# Nanobody variants against a Corynebacterium glutamicum PTS EIIA domain

The target was the PTS EIIA type-1 domain of the PTS system glucose-specific EIIBCA component from Corynebacterium glutamicum.

Target sequence: DPIFAAGKLGPGIAIEPTGNTVVAPADATVILVQKSGHAVALRLESGVELLIHIGLDTVQLGGEGFKVHVERKQQVKAGDPLITFDPEFIRSKNLPLITPVVVSN

Starting nanobody (VHH), numbered sequentially along the chain: EVQLVESGGRLVRTGGSLRLSCAASGYTDSNYFMGWFRQAPGKEREVVAAIYGSGGGTWYADSVKGRFTISRDNAKNTVYLQMNSLKPEDTAVYYCARLDFDIDPNDELDEKWYWGQGTQVTVSS

Structure prediction before any mutation:
Amino acid sequence: DPIFAAGKLGPGIAIEPTGNTVVAPADATVILVQKSGHAVALRLESGVELLIHIGLDTVQLGGEGFKVHVERKQQVKAGDPLITFDPEFIRSKNLPLITPVVVSN
Amino acid sequence: EVQLVESGGRLVRTGGSLRLSCAASGYTDSNYFMGWFRQAPGKEREVVAAIYGSGGGTWYADSVKGRFTISRDNAKNTVYLQMNSLKPEDTAVYYCARLDFDIDPNDELDEKWYWGQGTQVTVSS
């Protein structure tokens, strides 16, 4: 949790999902939910903005394989679900699930 | 606009080593990652390795772990792929790719993908 709040981690955190749900890493406000459901951005209490982008080139799926649990301006707590994705579906499209977590400000 | 130029692909023998380079020009900032993809004849393109932002975190496909190393030289705006213990199944066109992010709290995520032209790596028995 504190690592995400530090703002000094570039996209050096690469998460290979072991489950199917991305959760909030810390208490935050949701500032963006990409319309295709593959990315979400949070503003942490520290003022750091994080982008969580599920997989690579997954925008092409147009929302298929993603279920979004949050909306813009929603307050979330650490551990709250943000997006559930279907790993088998995404892998069937030959797209990697490696998930960048990037400081966006 | 960001432009990527790969170099270093050539014919090498099984067990050999090769270093690929990807020089980036144009606008750069801290909200990006870069990676190497490859495409063998008749197969779909796959991600091989990635390196994230200025912090240098890395990721590798299982098929290349322990054999390939991605690195960067920020002064030269260049990303490298050191390939060791090469196998015939590593034969492919290798592409450098960059994904830039731009986010405004009130707007959509602005994702921009940049691709190089590719460099051929052939591993002979």

All structures and outcomes were computed, and none was measured experimentally.

## 1. Y52D

With Y52D in CDR2, the binder ranked slightly higher than the starting sequence. The tyrosine version could not be placed reliably on the target, whereas D52 formed a hydrogen bond to the backbone of target A14. A short acceptor may have fitted this loop better than a bulky ring. This variant became the parent sequence.

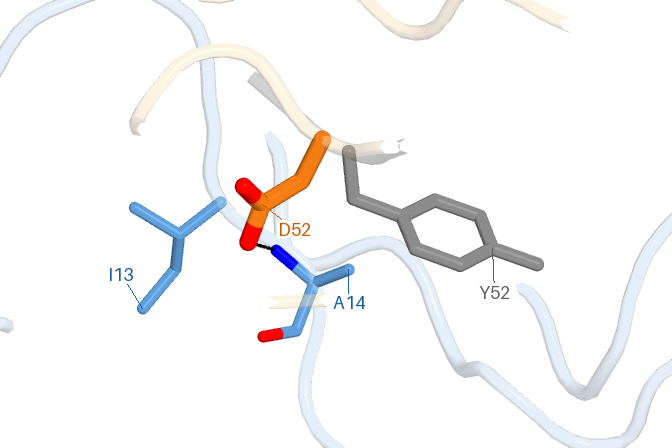
Y52D near target I13 and A14, with the old binder laid onto the new pose, the old side chain gray, the new one orange and target residues blue. Here and below, any dashes link polar atoms that lie close in one sampled model; the text counts only contacts that most of the models share.

## 2. F33S

The CDR1 mutation F33S weakened predicted binding and was not kept. Binder F33 had rested against target I13, A14 and P100, and with serine the binding mode became uncertain. A small hydroxyl side chain probably could not cover this nonpolar patch.

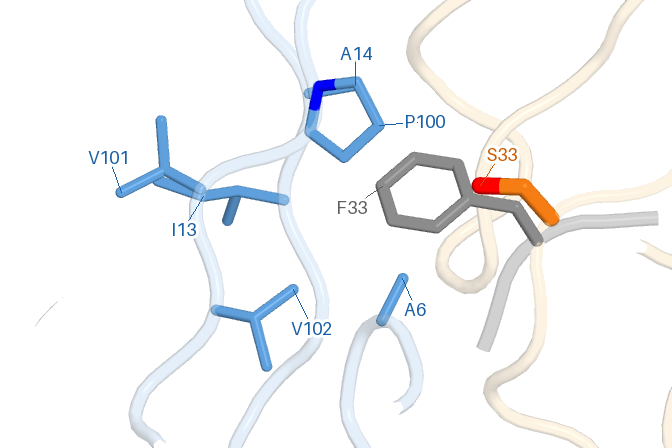
F33S beside target I13, A14, P100 and V102.

## 3. F33W

F33W ranked lower than the parent sequence. Phenylalanine's contacts with target I13, A14 and P100 again gave way to an unreliable model. Since both a smaller and a larger residue fared worse, the patch seemed to select for fit as well as hydrophobicity. Binder F33 stayed.

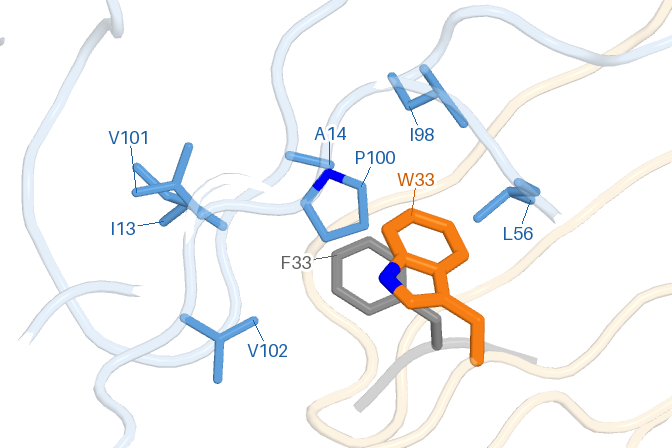
F33W among target I13, A14, I98 and P100.

## 4. E111V

Predicted binding was far weaker with E111V in CDR3. The glutamate had hydrogen-bonded to target H38 and H53 while lying against both rings and target V59. Valine has neither the reach nor the acceptor atoms for those bonds, which may explain why no dependable complex emerged. The mutation was dropped.

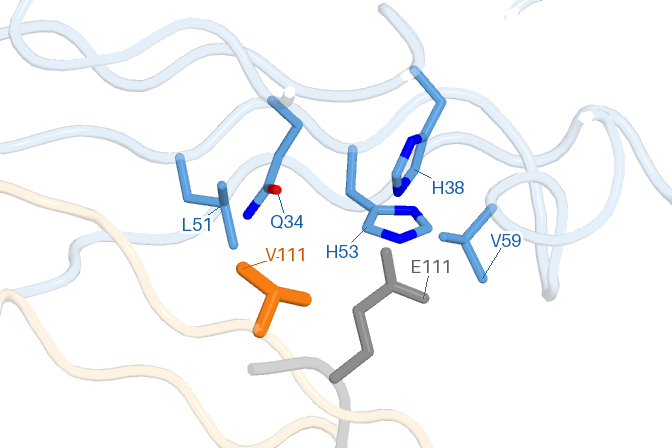
E111V near target H38, H53 and V59.

## 5. I103N, L109T and E111N

Together, the CDR3 mutations I103N, L109T and E111N ranked lower, and none was retained. In the parent sequence, I103 contacted target S104 and E111 engaged the target histidines. Binder L109 lay against target L32, Q34 and L51, with a backbone hydrogen bond to that glutamine. The variant had no trustworthy placement. Losing nonpolar surface and the long carboxylate could both have mattered, but the effects were inseparable.

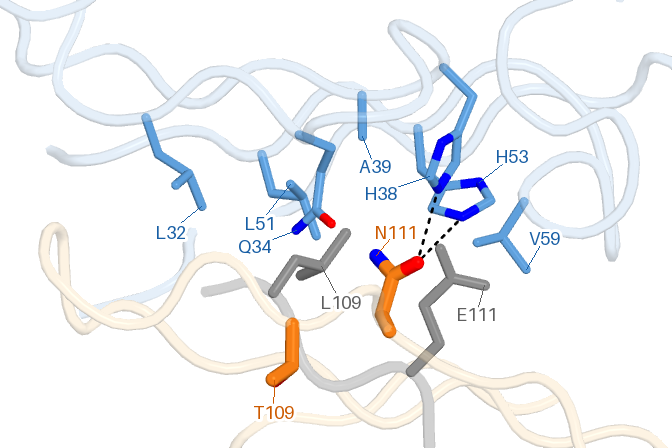
E111N and L109T with target L32, Q34, H38, L51 and H53.

## 6. L99Y

L99Y in CDR3 left predicted binding essentially unchanged. Leucine had only grazed target L56, while tyrosine lay against target L51 and H53 in a different binding orientation. The new contacts thus belonged to an alternative arrangement with no clear advantage, and the parent sequence kept L99.

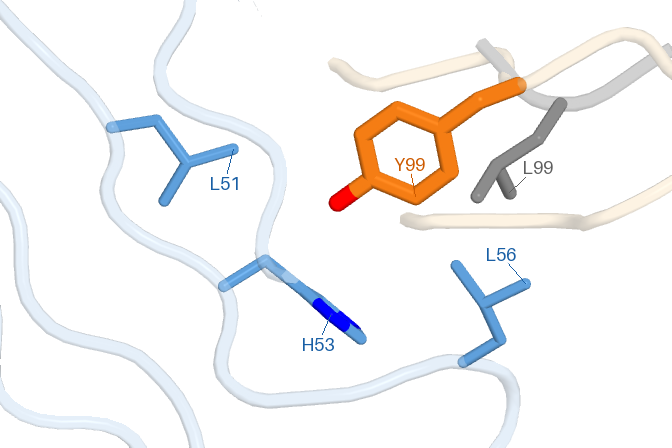
L99Y near target L51, H53 and L56.

## 7. F101W, N106D and W113V

The variant combining F101W, N106D and W113V in CDR3 ranked far higher and became the parent sequence. Binder F101 had contacted target L51, H53 and P100, whereas W101 covered target L51, V102 and S104. Binder N106 had lacked a stable partner, and D106 just reached target R72. Binder V113 settled against target D57, which W113 had only brushed.

The binder also shifted. Its framework residue F37 gained contacts with target L56, P96 and I98, while its V47 and W59 left target P96 and its L109 no longer leaned on target Q34. The broader indole and the less bulky valine may have allowed better seating on the hydrophobic surface, but no mutation could be credited alone.

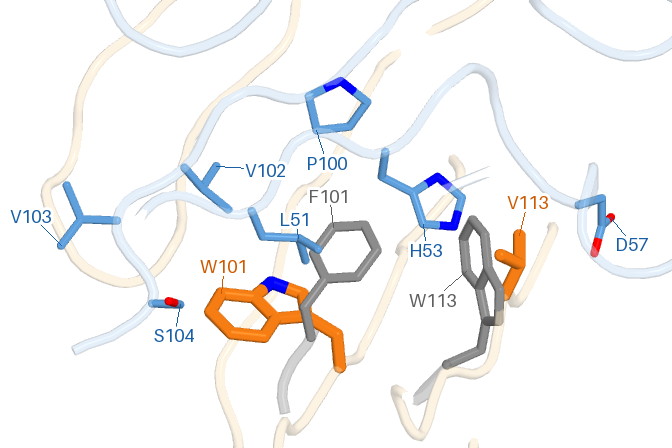
F101W and W113V with target L51, D57, V102 and S104.

## 8. D110L

The ranking hardly moved with D110L in CDR3. Neither side chain held a lasting contact with the target, consistent with tolerance of such different chemistry. A backbone hydrogen bond appeared between binder D107 and target R72 without evident benefit, and the mutation was not adopted.

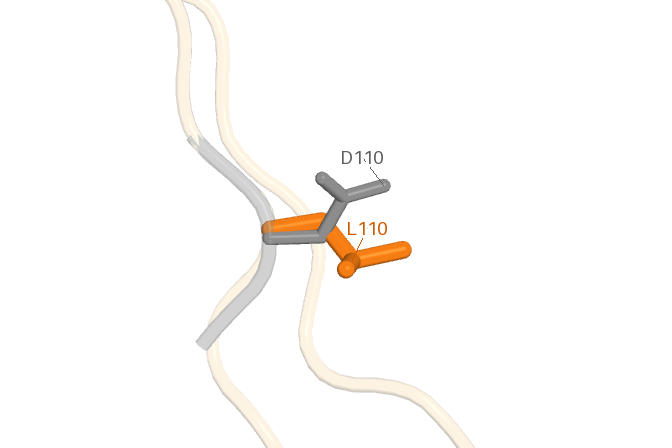
D110L, with no target residue close enough to be drawn.

## 9. D29Y

D29Y in CDR1 gave about the same predicted binding as the parent sequence. Neither aspartate nor tyrosine engaged the target consistently, so the added ring apparently had nothing to cover. Binder D29 remained.

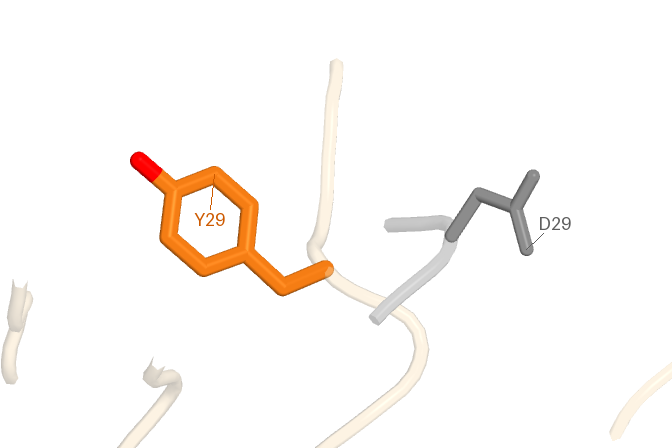
D29Y, with no target residue within drawing range.

## 10. G57D

The CDR2 variant G57D ranked lower and was set aside. Aspartate pressed against target I13, which glycine had only skimmed. Elsewhere, binder L109 regained its close contact with target Q34, and binder E111 gained a hydrogen bond to that residue but lost packing against target H53 and V59. The cost may have come from placing a charge against isoleucine or from the rearrangement in CDR3.

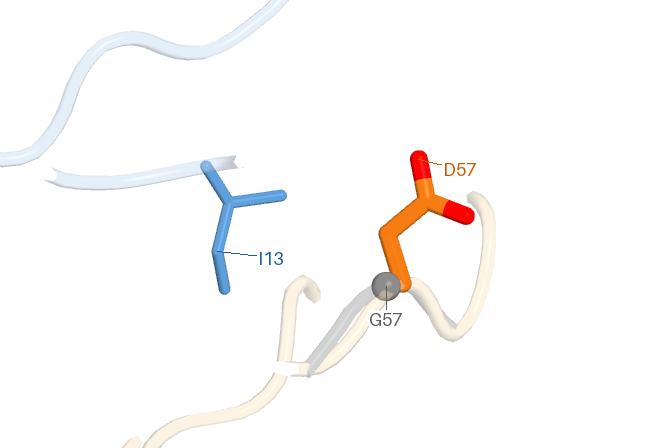
G57D beside target I13.

## 11. W101V

W101V in CDR3 made predicted binding far weaker, so tryptophan was retained. Valine still met target L51 but no longer reached V102 or S104. Binder F33 and D52 also lost target I13, and binder W59 lost target A14. New contacts from binder Y32, F33 and E44 to target V102, I98 and R91, respectively, did not compensate. This single mutation suggested that a large ring here both covered the target's strands and kept the other binder loops in place.

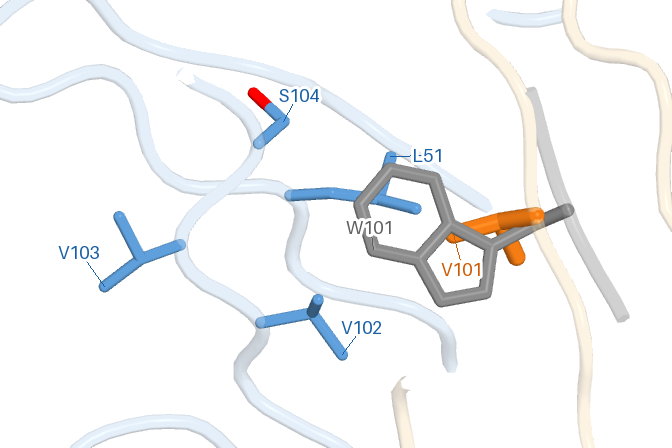
W101V facing target L51, V102 and S104.

## 12. G55S

With G55S in CDR2, predicted binding was slightly stronger. Glycine had made no persistent contact, and serine lightly touched target I13. So marginal a contact did not clearly explain the gain. S55 was carried into the parent sequence.

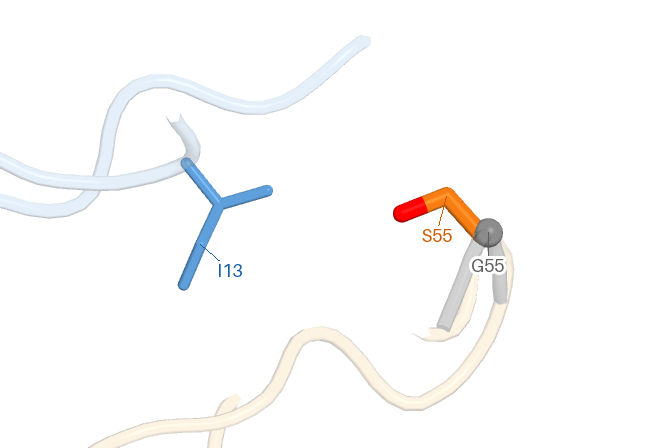
G55S next to target I13.

## 13. W59F, E108L and L109Y

Combining W59F in CDR2 with E108L and L109Y in CDR3 lowered the ranking, and the parent sequence stood. Binder F59 kept tryptophan's contacts with target A14 and I98 but lost E16. Binder residue 108 only brushed target L32 in either form. Binder Y109 added target A39 and H53 to leucine's contacts but lacked the backbone hydrogen bond to target Q34.

Hydrogen bonds also formed between the backbones of binder T58 and target P11, and from binder W115 to target D57, while binder W101 lost target S104. The losses may have outweighed the additions, though the responsible mutation was not isolated.

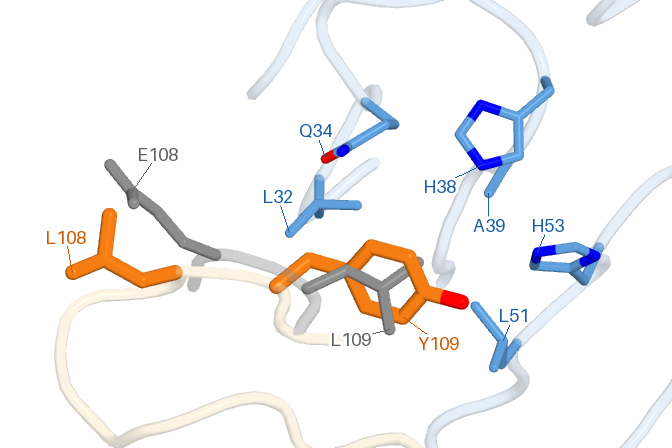
L109Y and E108L with target L32, Q34, A39, L51 and H53.

## 14. G57F

G57F in CDR2 ranked far lower and was discarded. Glycine had sat at the edge of target P11 and I13, whereas phenylalanine lay against both and the intervening G12. Binder E44 gained a salt bridge with target R91 and binder W115 a hydrogen bond to target D57, but binder W59 lost target E16. Taken with G57D, this suggested that the binder loop needed glycine's small size or backbone flexibility more than extra contact.

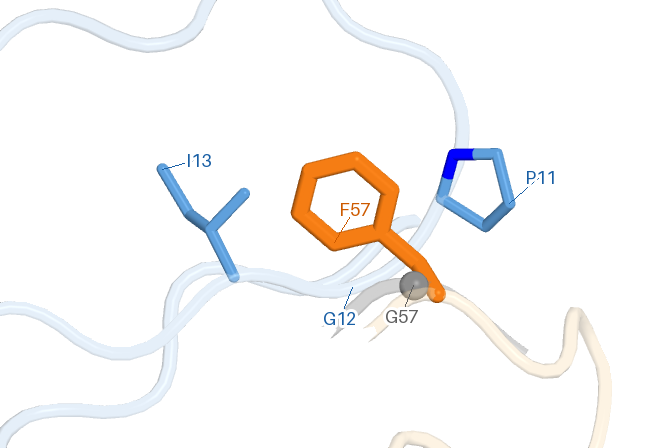
G57F against target P11, G12 and I13.

## 15. D102P, E111D and V113T

Predicted binding weakened when D102P, E111D and V113T were combined in CDR3, and none was carried forward. Binder residue 102 had no regular target partner before or after. Binder D111 kept the hydrogen bonds to target H38 and H53 and added one to Q34, but no longer rested against target H38 or V59. Binder T113 stayed against target D57 and hydrogen-bonded to its backbone.

Binder L99 also gained target P100, binder W115 bonded to target D57, and binder W59 lost target E16. The shorter acid or a proline-stiffened loop might have been responsible, but the contacts did not settle the cause.

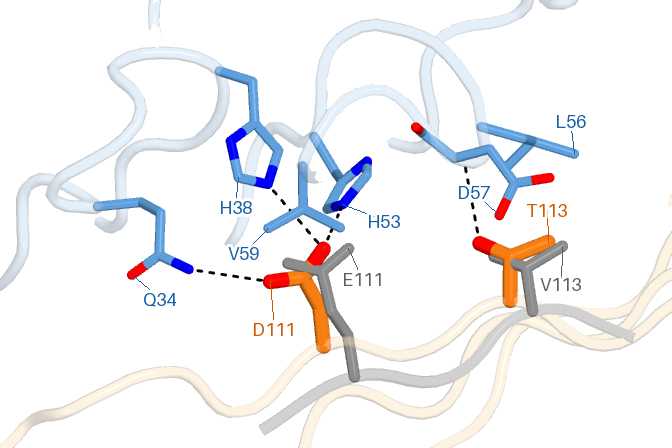
E111D and V113T with target Q34, H38, H53, D57 and V59.

## The resulting design

The best variant carried Y52D, G55S, F101W, N106D and W113V. It ranked far higher than the starting sequence, and its interface was predicted with confidence.

Final sequence: EVQLVESGGRLVRTGGSLRLSCAASGYTDSNYFMGWFRQAPGKEREVVAAIDGSSGGTWYADSVKGRFTISRDNAKNTVYLQMNSLKPEDTAVYYCARLDWDIDPDDELDEKVYWGQGTQVTVSS

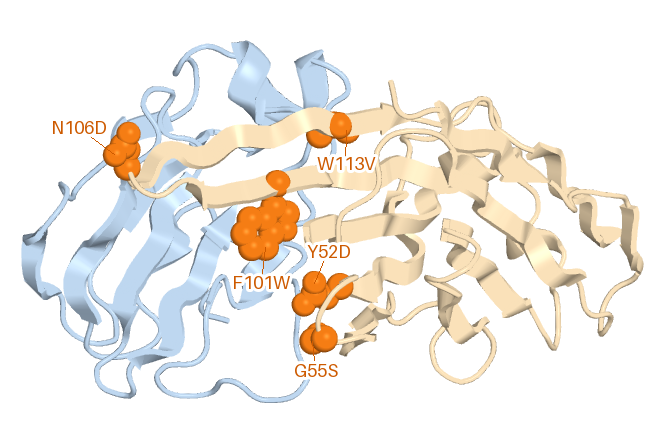
The whole final complex, with the target pale blue, the binder pale orange and side chains that differ from the start as orange spheres.

## What the predictions favored for this target

The predictions favored well-fitted aromatic residues over the target's nonpolar surface. Phenylalanine was preferred at binder position 33, against target I13, A14 and P100, and tryptophan at 101, across target L51, V102 and S104. The main polar anchor appeared to be binder E111, long enough to bond to target H38 and H53 while reaching V59. Binder W59, L109 and V113 also belonged to the best arrangement, although they were varied only in combinations.

In CDR2, small residues were favored: aspartate at 52, which finally lay against target I13 and V102, serine narrowly at 55, and glycine at 57. Binder framework residues F37, V47 and W115 together covered target L56, P96 and I98, and binder D107 formed a salt bridge with target R72, but none of these was mutated.

The predictions argued against serine or tryptophan at binder position 33, valine at 101 or 111, and a charged or bulky residue at 57. Hydrophobic replacements at the noncontacting positions 29 and 110 offered nothing, and extra contacts often failed to strengthen predicted binding when established ones were disturbed.